The target was a YdaS family helix-turn-helix protein from Burkholderiales.

Target sequence: MTNALHRAIAACDGAGALASAIGVSVQRLSNWRTRGIPTDVCPLIERATRERGKPVLCEELRPDVLWSVLRQAGPMSVPTAADQVERRAA

Starting nanobody binder, numbered sequentially along the chain: QVQLVESGGGLVQPGGSLRLSCAASRSTLHLFMNGWYRQAPGKERESVASHLYEGGGDYADSVKGRFTISRDNAKNTVYLQMNSLKPEDTAVYYCTTLELYGGERSWGQGTQVTVSS

Co-folded model of the target and the binder:
Amino acid sequence: MTNALHRAIAACDGAGALASAIGVSVQRLSNWRTRGIPTDVCPLIERATRERGKPVLCEELRPDVLWSVLRQAGPMSVPTAADQVERRAA
Amino acid sequence: QVQLVESGGGLVQPGGSLRLSCAASRSTLHLFMNGWYRQAPGKERESVASHLYEGGGDYADSVKGRFTISRDNAKNTVYLQMNSLKPEDTAVYYCTTLELYGGERSWGQGTQVTVSS
């Protein structure tokens, strides 16, 4: 966990840049080192690091969470055409 | 944006229980990350619970074993069952949704939970 968060910070060239990319304060991000990374920010970290060419996956950030469920259906799944229409309407 | 309305807060004695509800304006909750945060006076808003679909829930250490997140898709509603409440649970509780592909997070207006003798 701590190693994966440090790698994500490095991938974004600093804690400030990562915090800005995922919409949290630097203080909240710093607190994760002791309190754990909330599940709902992990996909945002993965996306931010992937956009920087150095992806850090949700499974690395929170290995205790069953990410396969979220990736197969729901918010992390690859959107279908119907899903894309529904998401745009939302 | 998804509009979110929390209800179910109130004053309760230590050891008591409350069930918070979060009604969503849209039937697409299954496409969003769903969760609860709380904010005590003078503190930053903190994650309390995240819904993991068939994977159950993920919880802050301070509430594990006492709080349970659930979702009723037919009612477009997310719940937080809070048992064995303690004075340190006193906060405004916010439900939240996150649409990952657009990056948009929505918050409810909050519901006050006060745990006091």

All structures and changes in binding were computed, not measured.

In round 1, when Y53A and L100Q were applied to the binder, contact with the target was predicted to weaken greatly. Y53 in CDR2 had packed against target L70 and P75, and L100 in CDR3 against target P43, L44, P75 and M76. No reliable pose emerged, perhaps because both replacements removed nonpolar surface.

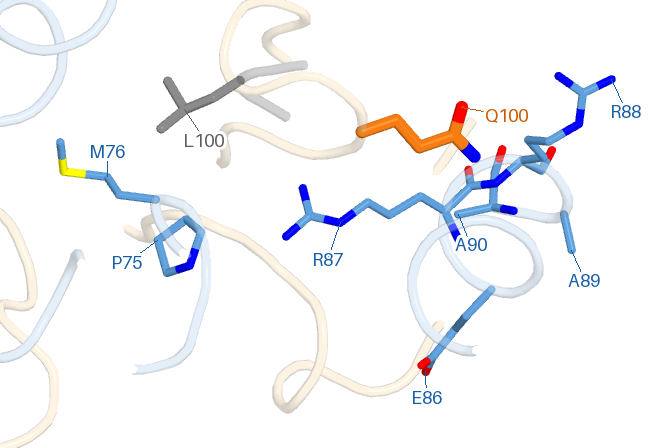
L100Q on the earlier pose near target P75 and M76, with the old side chain gray, the new one orange and target residues blue. Throughout, dashed lines are the polar contacts of just the one model drawn; the text counts only contacts that most of the models share.

Under L52F, D58E and L100I in round 2, predicted binding was far worse. In CDR2, L52 had rested on target T39 and V65, while D58 hydrogen-bonded to target T39 and paired with target R62. The replacements conserved chemistry, suggesting that length or shape mattered, but the model could not place the variant confidently.

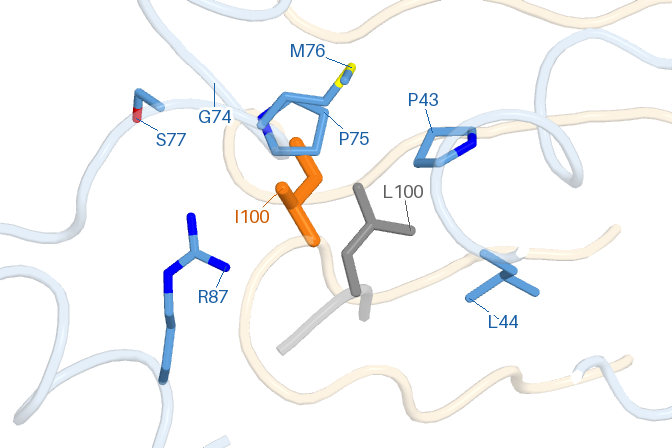
L100I on the earlier pose, near target P43, L44 and P75.

Round 3 altered the binder by D58Y and Y101R, and its modelled grip loosened sharply. Tyrosine could not reproduce D58's salt bridge, and Y101 in CDR3 had hydrogen-bonded to the backbone of target M76 and S77. The variant's pose was unresolved.

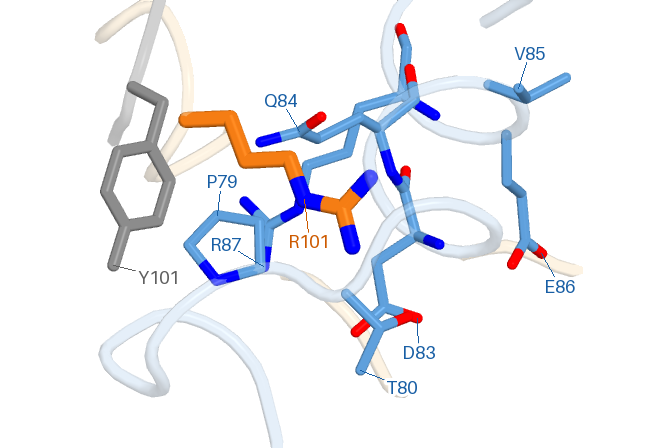
Y101R on the earlier pose, near target P79, D83 and R87.

With L31G and L98V in round 4, the binder was predicted to bind more avidly, and this variant became the current lead. Position 31 in CDR1 only grazed the target before and after. In CDR3, L98 had contacted target L44, whereas the shorter, branched V98 also met target P43. The pose shifted: binder M33 exchanged target P75 for W67, framework E44 gained a hydrogen bond to target S25 and a salt bridge with target R28, and D58 moved away from the like charge of target D64. The gain may have reflected this reseating.

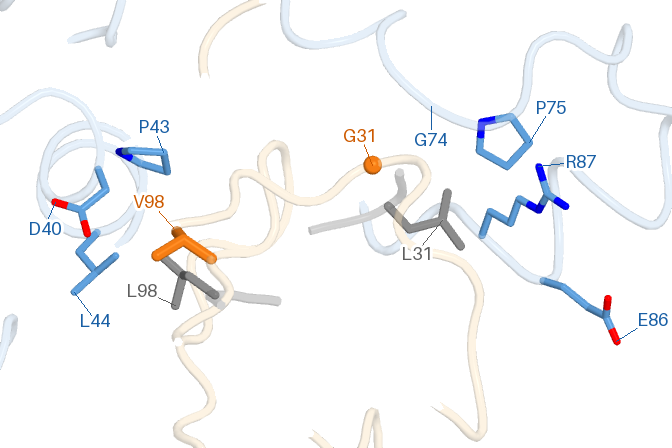
L98V and L31G, with target D40, P43, L44, G74 and P75.

Introducing G56I, Y101R and G103A in round 5 increased predicted affinity, and all were carried into the current lead. Position 56 in CDR2 made no persistent contact either way, and R101 gave up the tyrosine's contact with target R71. In CDR3, G103 had merely brushed target P43, L44 and R47, but A103 packed against them and formed a backbone hydrogen bond to target R47. The added methyl group was the likeliest contributor, although it was not tested alone.

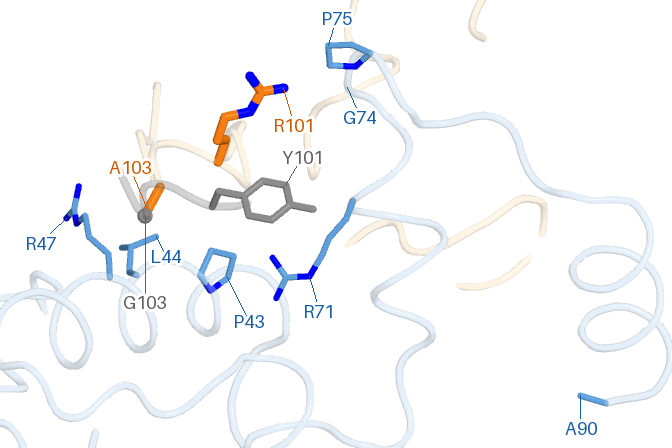
G103A and Y101R, with target P43, L44, R47 and R71.

For D58L, R101G and A103Y in round 6, the computed verdict was strongly unfavorable. L58 still touched target T39 but lacked the charge to pair with target R62. Y103 retained target P43 and R47 while losing L44, and position 101 remained peripheral. Either the missing salt bridge or the bulky ring could have been costly.

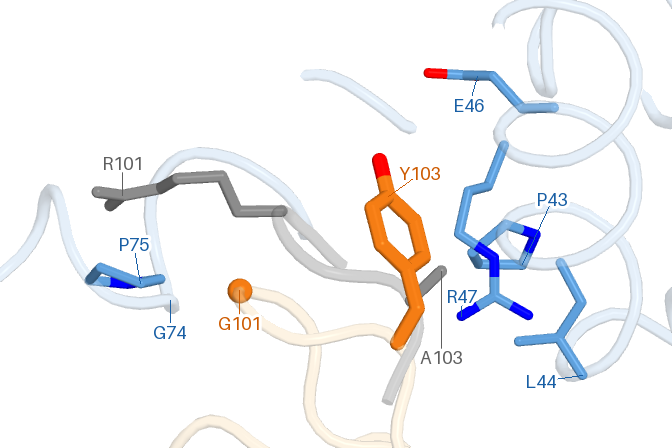
A103Y and R101G, with target P43, L44, R47 and P75.

When F32Y and M33I were applied to CDR1 in round 7, predicted binding persisted essentially unchanged, and neither was kept. Position 32 had no stable contact. I33 preserved the methionine's packing against target T39, D40, P43 and W67 and added L70, while binder V98 lost target L44. Either hydrophobic side chain appeared to suit this patch.

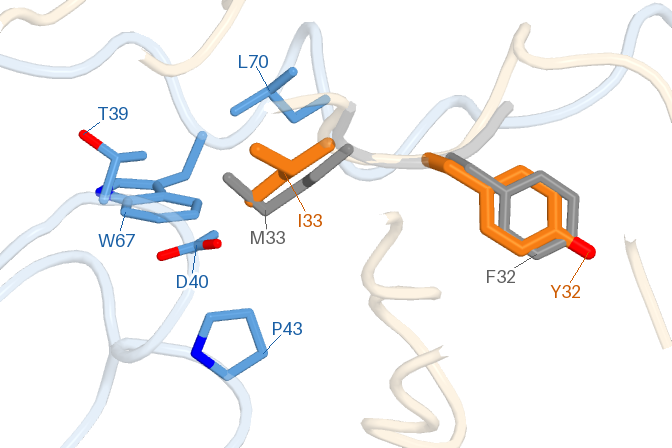
M33I and F32Y, with target T39, D40, P43, W67 and L70.

Under M33I and Y53P in round 8, modelled binding was worse. I33 made the same contacts as in round 7, which implicated the proline. P53 packed against target L66, V69 and L70, but lost the tyrosine's hydrogen bond to the backbone of target L66. Nonpolar contact alone seemed insufficient, though proline may also have constrained the loop.

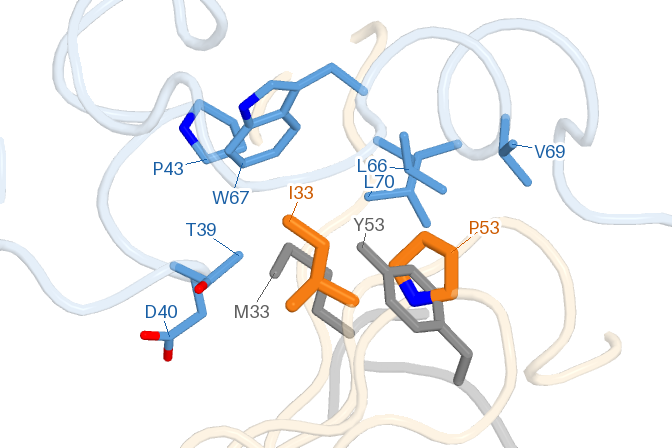
M33I and Y53P, with target L66, W67, V69 and L70.

Round 9 altered CDR3 by V98G and R105E, greatly loosening the predicted grip. Glycine removed the side chain that had covered target P43 and L44. R105 had formed a salt bridge with target D40, which glutamate would be expected to repel. No dependable pose was obtained.

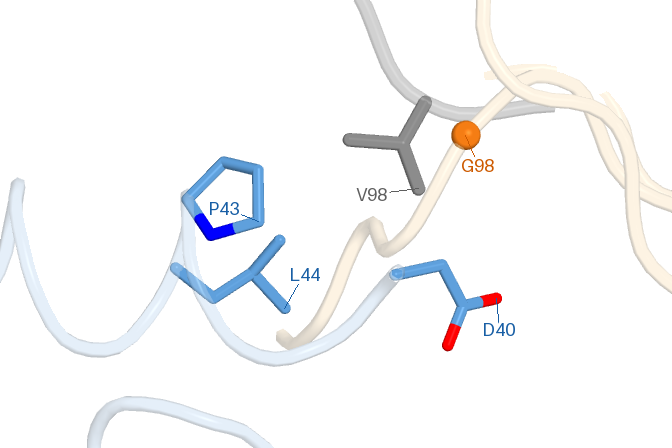
V98G on the earlier pose, with target D40, P43 and L44.

With S50K and Y53W in round 10, the binder was expected to bind far less avidly, and its placement was uncertain. The small S50 in CDR2 had hydrogen-bonded to target T39, where lysine may not have fitted. Tryptophan was bulkier than Y53 and lacked its hydroxyl, possibly disrupting the bond to target L66.

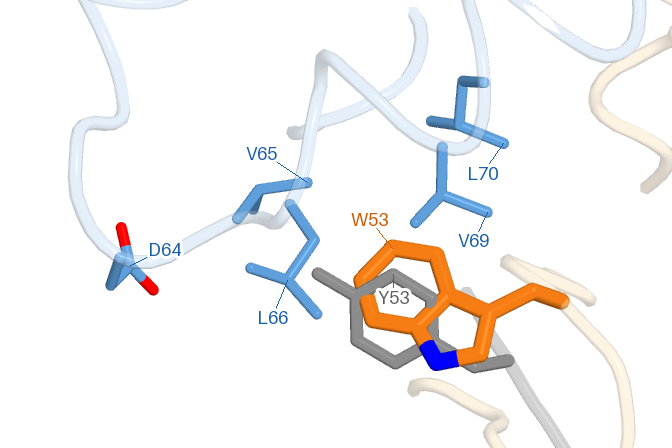
Y53W, with target V65, L66, V69 and L70.

Introducing L52F and L100P in round 11 markedly decreased predicted affinity. L100 had lain against target P43, W67, L70 and R71, but proline reached only R71. F52 kept target T39 and lost V65, and framework contacts with target R28 and P38 were also reduced. The leucines appeared to fit these surfaces better.

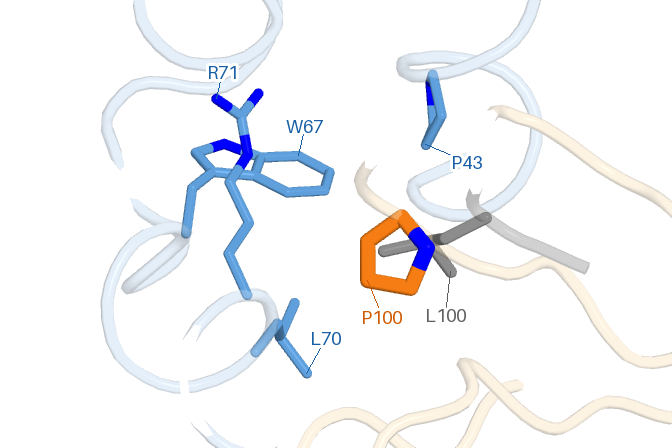
L100P, with target P43, W67, L70 and R71.

For D58Y, L100R and R101I in round 12, the predicted verdict was heavily unfavorable, with no trustworthy pose. R101 had made no lasting contact. More plausible causes were the loss of D58's salt bridge and a positive charge at binder position 100, on a largely nonpolar patch beside target R71.

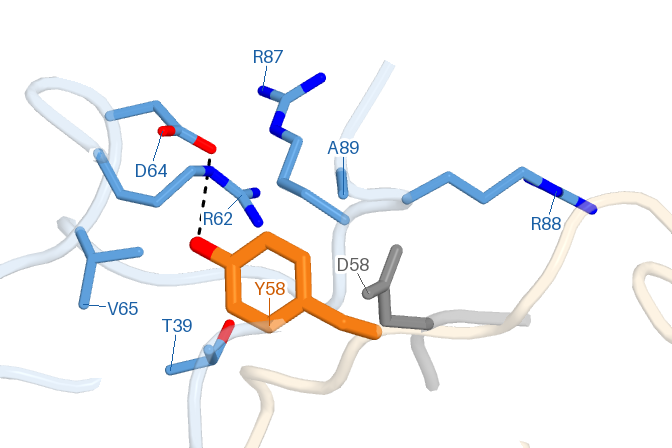
D58Y, with target T39, R62 and D64.

When R101M and R105T were applied in round 13, binding was predicted to weaken substantially. M101 gained contact with target M76, but the short, neutral T105 only skimmed target L44 and could not pair with target D40. The new packing apparently did not compensate for that salt bridge.

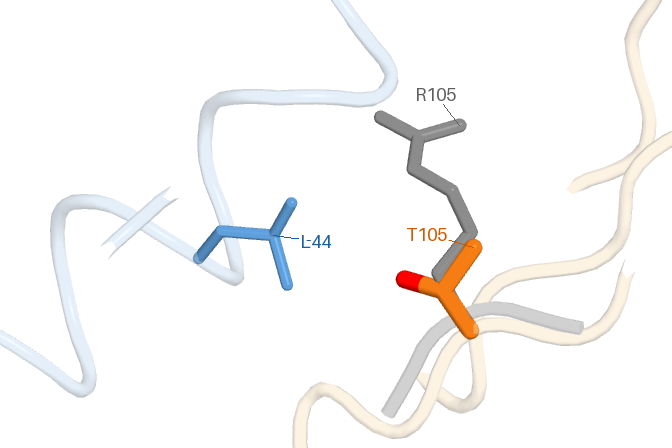
R105T beside target L44, with the old binder laid onto the new pose.

Under S50Y and L100Y in round 14, computed binding was much worse. Large rings replaced the serine at target T39 and the leucine against target W67 and L70. Crowding was plausible, but the pose was too uncertain to establish it.

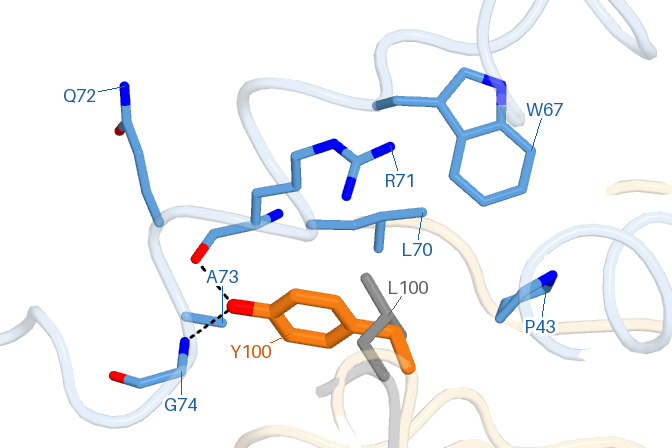
L100Y, with target P43, W67, L70 and R71.

Round 15 altered the binder by G31R and R105K, and its modelled grip loosened considerably. K105 preserved the salt bridge with target D40 and added packing on target L44, while R31 only grazed target V85. Binder E44, however, lost its salt bridge and backbone hydrogen bond with target R28. Local contacts did not explain that distant loss.

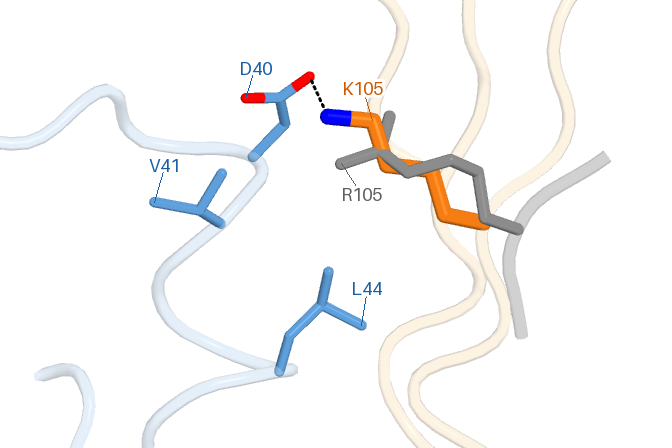
R105K, with target D40, V41 and L44.

With G31L and E54F in round 16, the binder was predicted to bind more avidly, and both entered the current lead. The restored L31 packed against target G74, whereas glycine had only brushed target A73. In CDR2, E54 had lacked a consistent partner, but F54 settled on target V69. Both added nonpolar contact, and their contributions could not be separated.

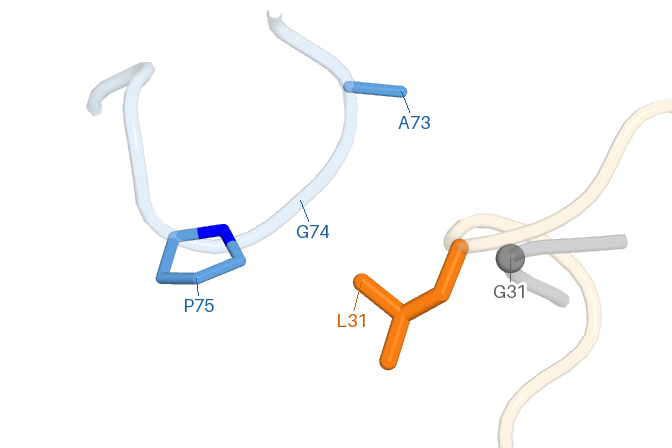
G31L, with target A73, G74 and P75.

Introducing L31I, G55Q and D58Y in round 17 sharply decreased predicted affinity. I31 met target A73 instead of G74, and Q55 in CDR2 newly reached target V65. Y58 lay on target P38, abandoning the aspartate's bonds to target T39 and R62. The pose shifted, and binder Y53 lost target L66. The added packing seemed a poor substitute for these polar anchors.

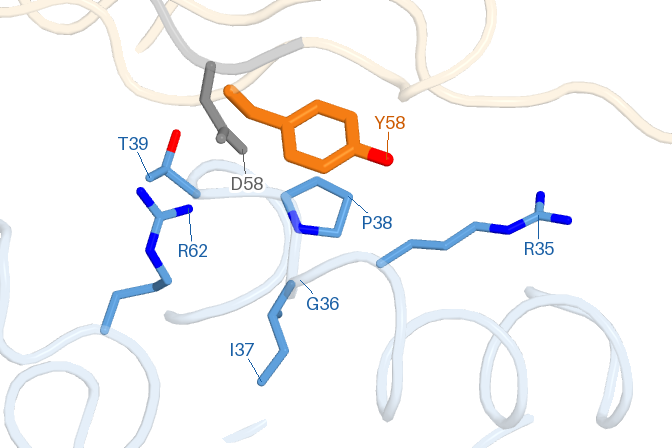
D58Y near target P38, T39 and R62, with the old binder laid onto the new pose.

For L31V, I56D and D58Y in round 18, the computed verdict was decidedly unfavorable, and no pose was credible. Valine shortened the side chain that had met target G74, and I56 had not engaged the target. Suspicion again fell on removing D58, although that change was never isolated.

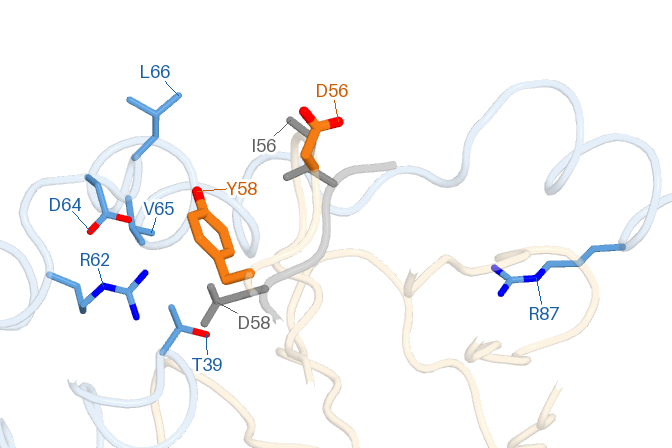
D58Y and I56D, with target T39, R62, D64 and V65.

The best design came from round 16 and differed from the start by E54F, G56I, L98V, Y101R and G103A. It was predicted to bind far better, with a confidently modelled interface.

Final sequence: QVQLVESGGGLVQPGGSLRLSCAASRSTLHLFMNGWYRQAPGKERESVASHLYFGIGDYADSVKGRFTISRDNAKNTVYLQMNSLKPEDTAVYYCTTVELRGAERSWGQGTQVTVSS

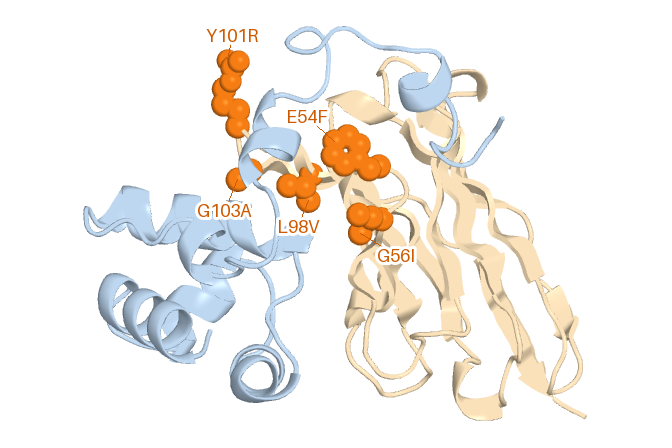
The final complex, with the target pale blue, the binder pale orange and side chains differing from the start as orange spheres.

Overall, the predictions favored closely fitting nonpolar side chains on the target patch formed by P43, L44, W67 and L70: methionine or isoleucine at binder position 33, valine at 98, leucine at 100 and alanine at 103. Binder L52 on target T39, F54 on target V69 and L31 on target G74 extended this packing, while Y53 combined packing with a hydrogen bond to the backbone of target L66.

The favored polar anchors were binder D58 with target T39 and R62, binder R105 and Y37 with target D40, and binder E44 with target S25 and R28. Binder positions 32, 56 and 101 made no steady contact in the final model. The predictions argued against replacing D58, L100 or R105, enlarging binder positions 50, 52 or 103, and removing the tyrosine at 53, although most of these changes were tested only in combination.